Designing a nanobody against a HicA toxin

The target is an addiction module toxin of the HicA family.

Target sequence: MKVREIIRWIEADGWFLVTTRGSHRQYKHLTKRGRVTVAGAMSDEIAPGTRASILKQAGLKERDA

Starting nanobody, numbered sequentially along the chain: QVQLVESGGGVVQPGRSLRLSCAASGFTFPIIYMGWYRQAPGKQRELVASIWSDTGIKNYADSVKGRFTISRDNSKNTMYLQMNSLKPEDTAVYYCAKVERGYDTVNPYWGQGTQVTVSS

Modelled complex:
């Protein structure tokens, strides 16, 4: 899974970009607490552990396509 | 002063339609995200539909897919929610929200809400 794909996933849930520092992007949500951090170039592949961490931050579970 | 004004709510029978409007004014910086949220009595406010300004990508809650359509008219700075095939479970206060991006800030704004009631 590429960085741009996980970003599309969390944006579909309503997470919007607040700040970008280098390749680190910080997201907030209007009705969920906390933040989601997504790092890397848009075309980079994401390790499964990193994907799981991002989904946990977003309060999302892996789902069937 | 930033203002979001919802309109178009009301009381309707199941299976009918309503169209909500959200007129916006007073923003200084570009809007990056806009959406409709709803809150039923005793429940948390939940996302219904959203649209991203740059891409135009739209997202919908599973419970409204195929029945609701979000749209916008950029020339009027107005967002719409077409709600078809309304069900009693759609009964809620509906809020529009927009997110403004400035230089170093990202500012969310909410409307005051419009009531939608679907009952026989």
């Amino acid at each position: 899974m590429k960085v741009r794909e996980i970003i599309r996933w969390i944006e579909a849930d309503g997470w919007f970009l607040v700040t970008t520092r280098g390749s680190h992007r910080q997201y907030k949500h209007l009705t969920k607490r906390g933040r989601v951090t997504v790092a890397g170039a848009m075309s980079d592949e994401i390790a499964p552990g990193t994907r799981a961490s991002i989904l946990k931050q977003a309060g999302l579970k892996e789902r069937d396509a | 002063q930033v203002q979001l004004v919802e309109s178009g709510g009301g009381v309707v029978q199941p299976g009918r339609s309503l169209r909500l409007s959200c007129a916006a004014s007073g923003f200084t910086f570009p809007i990056i995200y806009m959406g409709w949220y709803r809150q039923a009595p005793g429940k948390q406010r939940e996302l219904v539909a959203s649209i991203w300004s740059d891409t135009g990508i739209k997202n919908y809650a599973d419970s409204v897919k195929g029945r609701f359509t979000i749209s916008r008219d950029n020339s009027k700075n107005t967002m719409y929610l077409q709600m078809n095939s309304l069900k009693p479970e759609d009964t809620a206060v509906y809020y529009c929200a927009k997110v403004e991006r400035g230089y170093d800030t990202v500012n969310p704004y909410w409307g005051q809400g419009t009531q939608v009631t679907v009952s026989s």

All structures and binding outcomes here are computed predictions, not measurements.

Problem: Sort serine in place of the binder's Thr55 into one of three bins: stronger binder, weaker binder, or no change.

Solution: Essentially no predicted change. Neither side chain at this CDR2 position keeps contact with the target, and Thr55 stays.

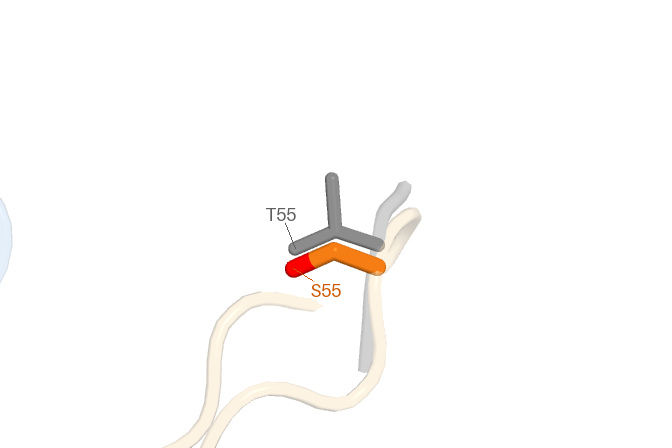
Serine in place of Thr55, old side chain gray and new orange, with no target residue (blue elsewhere) near enough to draw. In every panel, a dashed line is a polar contact in that particular model; the description keeps to bonds found in a majority of the models.

Problem: Would you expect phenylalanine in place of Ile32, with leucine in place of Asn59, to help this binder engage the target?

Solution: No, they are predicted to hinder engagement and are dropped. Ile32 in CDR1 grazes target Leu17, and Asn59 in CDR2 rests on target Ala12. The mutant cannot be placed reliably, and neither mutation can be singled out.

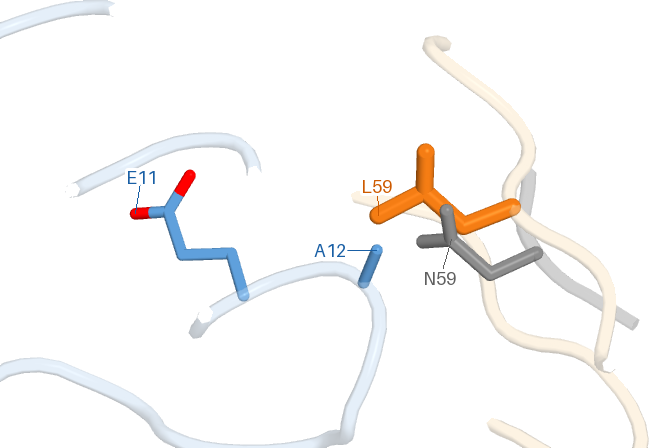
Leucine in place of Asn59, with target Glu11 and Ala12.

Problem: How is the favourability of binding affected by proline in place of the binder's Arg101?

Solution: It is predicted to go down, so Arg101 stays. This CDR3 residue hydrogen-bonds to the backbone of target Leu17 and Val18. Proline cannot donate hydrogen bonds and restricts the loop, which may explain why no convincing complex forms.

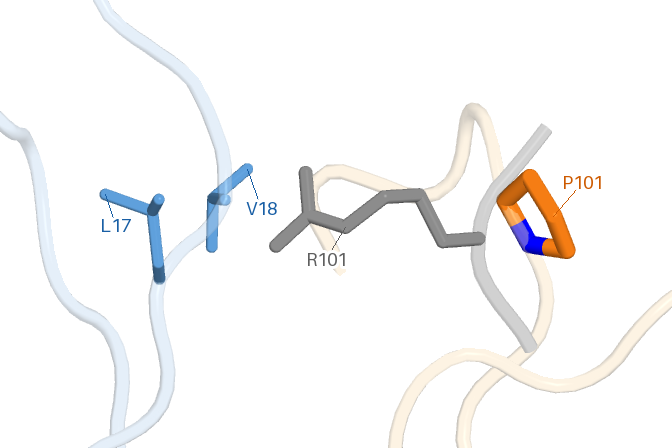
Proline in place of Arg101, with target Leu17 and Val18.

Problem: Does giving the binder tyrosine in place of Ile32 and aspartate in place of Pro108 help or hurt?

Solution: It helps predicted binding, giving the best design so far. Tyr32 lies against target Phe16 and Leu17 and hydrogen-bonds to the Leu17 backbone. In CDR3, Asp108 keeps proline's contact with target Leu30 and adds a salt bridge to target Lys28. Either mutation could account for the gain.

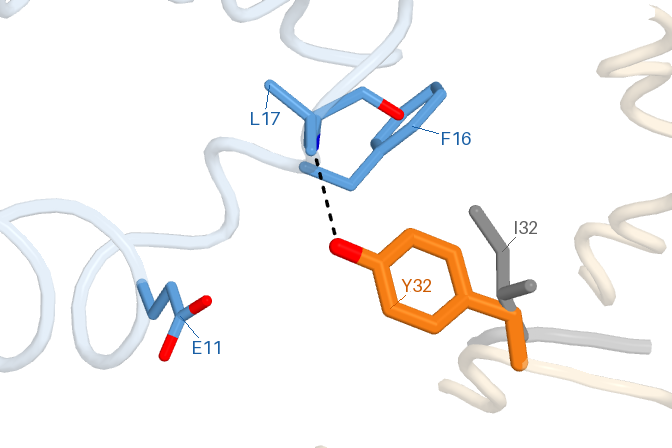
Tyrosine in place of Ile32, with target Glu11, Phe16 and Leu17.

Problem: Does tyrosine in place of the binder's Trp52 tend to improve or spoil binding?

Solution: It tends to improve predicted binding and is carried forward. Trp52 in CDR2 sits against target Glu11, Trp15 and Phe16. Tyrosine covers Glu11, Phe16 and Leu17 and hydrogen-bonds to Glu11 and the Leu17 backbone, so its hydroxyl seems to suit this partly polar spot. Among other shifts, binder Tyr33 meets target Phe16, and framework Leu47 meets target Ala12 and Gly14.

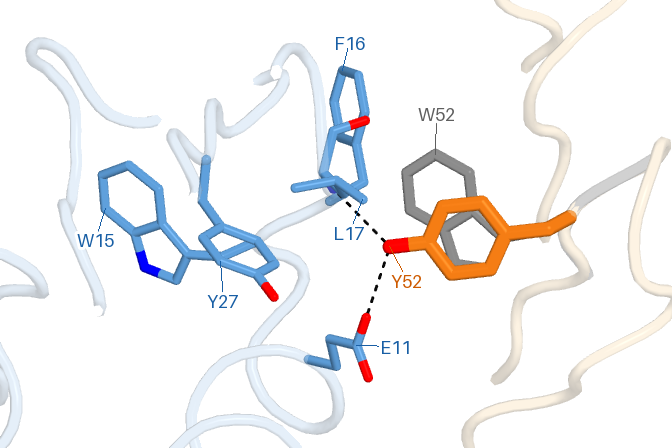
Tyrosine in place of Trp52, old binder overlaid on the new pose, with target residues including Glu11, Phe16 and Leu17.

Problem: With arginine in place of Tyr33 and lysine in place of Asn59, is the binder stronger, weaker or unchanged?

Solution: Far weaker in the prediction, so neither is kept. Tyr33 in CDR1 leans on target Phe16, and Asn59 now touches target Glu11. The mutant has no dependable placement, perhaps because a charged side chain replaces an aromatic contact.

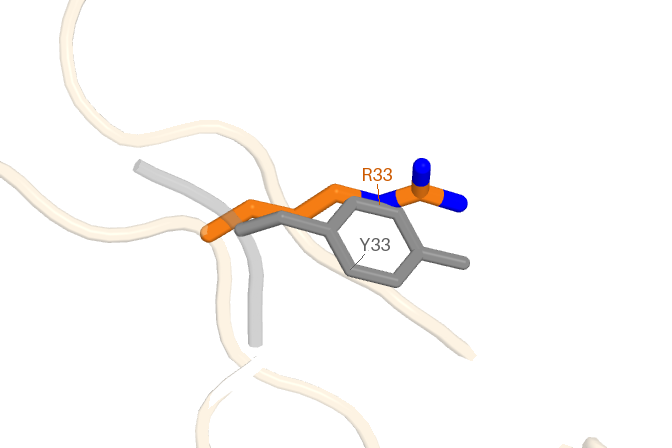
Arginine in place of Tyr33, old binder overlaid on the new pose, with no target residue in range.

Problem: Should serine in place of Tyr33, with leucine in place of Val99, help the binder engage?

Solution: No, the predicted hindrance is large, and both are dropped. Tyr33 and CDR3's Val99 both touch target Phe16, and Val99 also meets target Leu30. Losing the ring or crowding this hydrophobic patch could explain why no credible complex emerges.

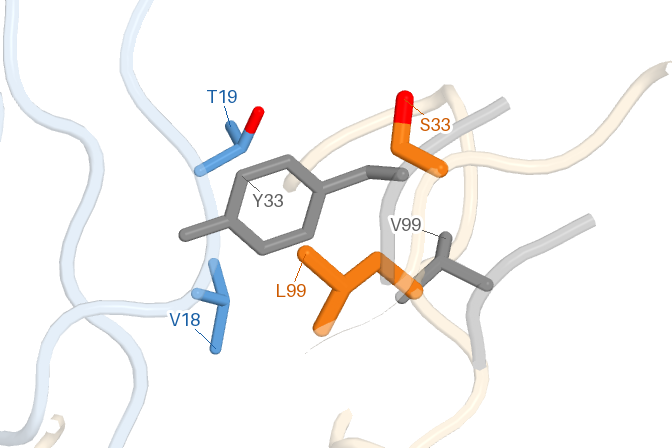
Serine in place of Tyr33 and leucine in place of Val99, old binder overlaid on the new pose, with target Val18 and Thr19.

Problem: What happens to the favourability of binding with phenylalanine in place of the binder's Tyr52?

Solution: It is computed to fall, so Tyr52 stays. Phenylalanine still touches target Glu11 and Phe16 but loses the hydrogen bonds to Glu11 and Leu17, and binder Leu47 loses its hold on target Ala12 and Gly14. This step removes only the hydroxyl, suggesting that those bonds matter.

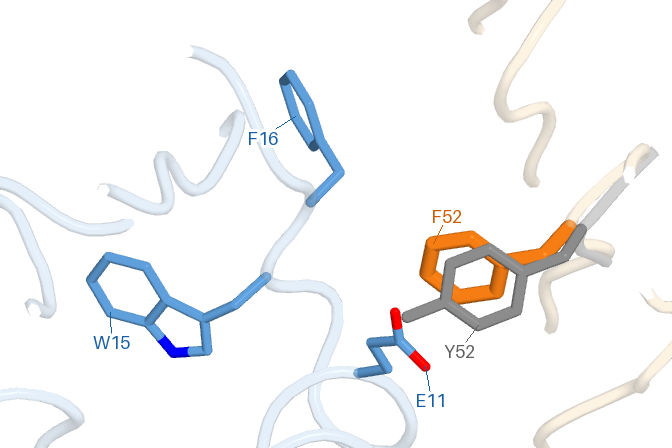
Phenylalanine in place of Tyr52, old binder overlaid on the new pose, with target Glu11, Trp15 and Phe16.

Problem: Does lysine in place of the binder's Asn59 help or hurt on its own?

Solution: It hurts predicted binding and is dropped. Lysine keeps the contact with target Glu11 and adds a salt bridge to it, so the contacts do not explain the loss.

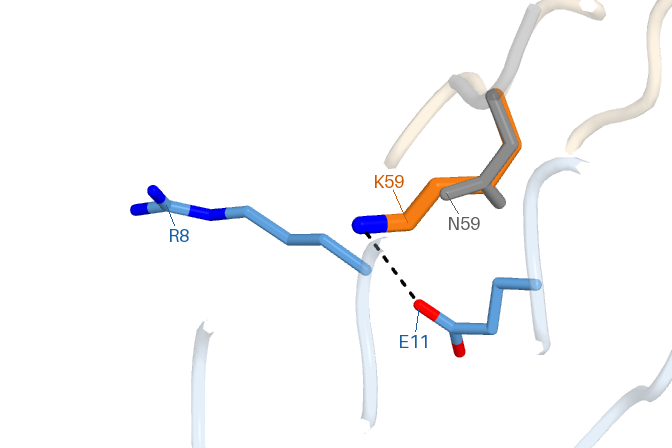
Lysine in place of Asn59, with target Arg8 and Glu11.

Problem: Do valine in place of Tyr33 and asparagine in place of Tyr103 tend to improve or spoil the binder?

Solution: They badly spoil predicted binding, so both tyrosines stay. The mutant's position on the target is uncertain. Tyr103 in CDR3 has no lasting target contact, making the loss of Tyr33's ring from target Phe16 the likelier cause.

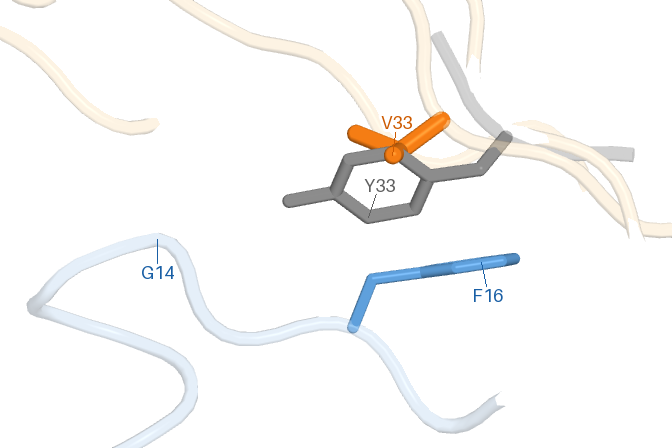
Valine in place of Tyr33, with target Gly14 and Phe16.

Problem: Any benefit to the binder from arginine in place of Ile57 and serine in place of Gly102?

Solution: Yes, a predicted benefit, and both join the best design so far. Ile57 in CDR2 makes no consistent contact, whereas Arg57 forms a salt bridge with Glu11 on the target's helix and lies against target Arg8 despite their like charges. Position 102 in CDR3 has no stable contact either way, so the bridge is a plausible cause, though not isolated.

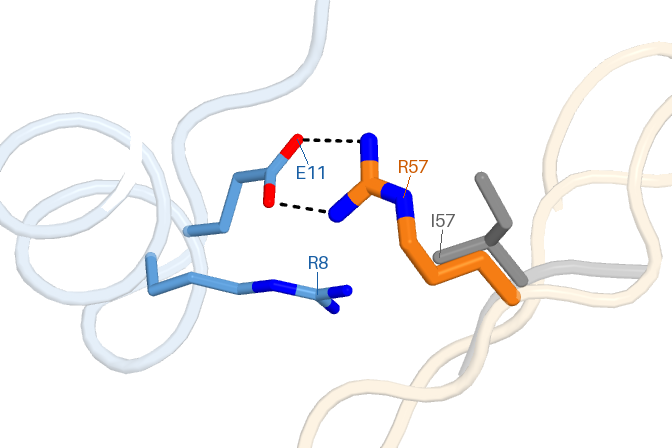
Arginine in place of Ile57, with target Arg8 and Glu11.

Problem: Sort the binder with serine in place of Asn59 and arginine in place of Asp108: stronger, weaker or unchanged?

Solution: Much weaker as modelled, and neither is kept. Ser59 still touches target Glu11 and adds hydrogen bonds to the Glu11 and Ala12 backbone. Asp108 by now only rests on target Leu30; arginine does too, but brings positive charge near target Lys28. Repulsion may contribute, although serine cannot be cleared.

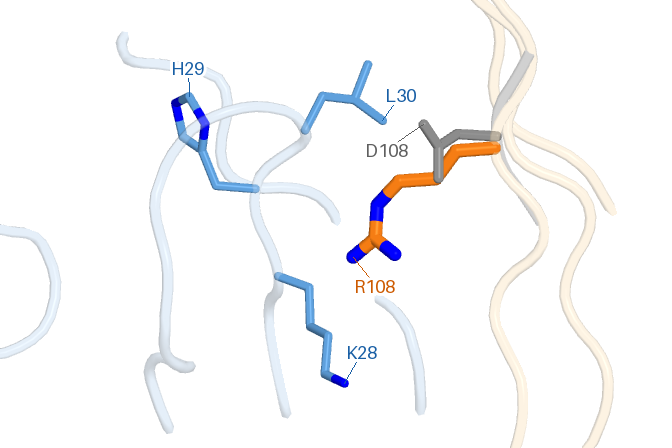
Arginine in place of Asp108, with target Lys28, His29 and Leu30.

Problem: Would you expect asparagine in place of Tyr33 and isoleucine in place of Arg57 to help the binder engage?

Solution: No, they are predicted to hinder it greatly and are discarded. They remove the ring on target Phe16 and the bridge to target Glu11, leaving no trustworthy complex. Earlier designs dock with Ile57, which casts suspicion on Asn33.

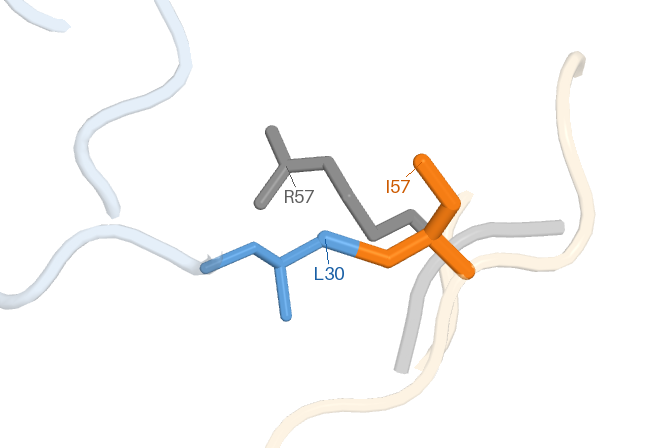
Isoleucine in place of Arg57, old binder overlaid on the new pose, with target Leu30.

Problem: How does binding favourability respond when the binder has arginine in place of Tyr52 and tyrosine in place of Ala97?

Solution: It drops sharply in the prediction, so neither is adopted. No clear binding position remains. Arginine may disrupt Tyr52's fit against target Glu11, Phe16 and Leu17, while tyrosine may be too bulky where CDR3's Ala97 just brushes target Leu30.

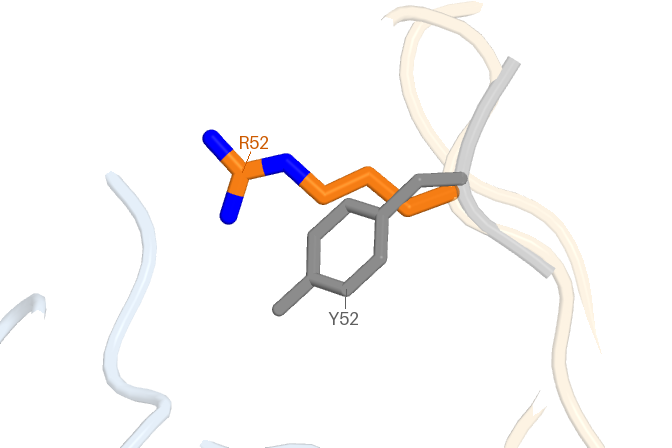
Arginine in place of Tyr52, old binder overlaid on the new pose, with no target residue in range.

Problem: Do isoleucine in place of Tyr32 and phenylalanine in place of Tyr33 help or hurt the binder?

Solution: Neither: predicted binding is about the same, and the tyrosines stay. Ile32 loses the backbone hydrogen bond to target Leu17 and only skims the surface, while Phe33 preserves the contact with target Phe16. Position 33 appears to need its ring more than its hydroxyl.

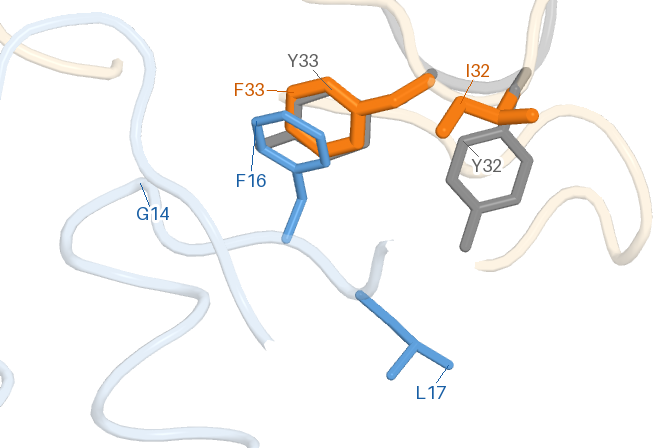
Isoleucine in place of Tyr32 and phenylalanine in place of Tyr33, with target Gly14, Phe16 and Leu17.

Problem: Does glycine in place of the binder's Asp104 tend to improve or spoil binding?

Solution: It seems to do neither in the prediction, and Asp104 stays. Glycine gives up this CDR3 residue's salt bridge to target Arg21, which apparently contributes little.

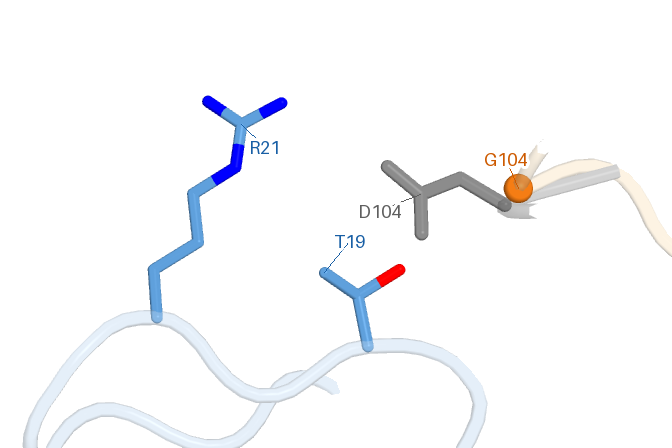
Glycine in place of Asp104, with target Thr19 and Arg21.

The best design overall carries Tyr32, Tyr52, Arg57, Ser102 and Asp108. Its predicted binding is far better than the starting nanobody's, with moderate confidence in the modelled interface.

Final sequence: QVQLVESGGGVVQPGRSLRLSCAASGFTFPIYYMGWYRQAPGKQRELVASIYSDTGRKNYADSVKGRFTISRDNSKNTMYLQMNSLKPEDTAVYYCAKVERSYDTVNDYWGQGTQVTVSS

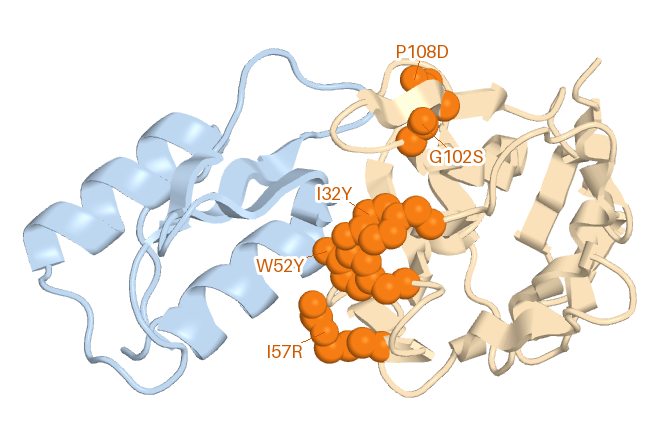
The final complex, target pale blue and binder pale orange, with mutated side chains as orange spheres.

The predictions favour a binder that covers target Phe16 and Leu30 with hydrophobic side chains: an aromatic ring at 33, Val99, and framework Tyr37 and Trp110. They also favour hydrogen bonds to the target's strand backbone at Leu17 and Val18, supplied by Tyr52 and Arg101. Tyr52, which also bonds to target Glu11, has the clearest support. Arg57 near Glu11 and Asp108 near target Lys28 are favoured only as members of paired mutations, while Tyr32 and Asp104 look replaceable.

The predictions disfavour proline at binder position 101, phenylalanine at 52 and lysine at 59, despite the salt bridge that lysine adds. On the evidence of paired mutations, they also disfavour a non-aromatic residue at 33 and positive charge at 108.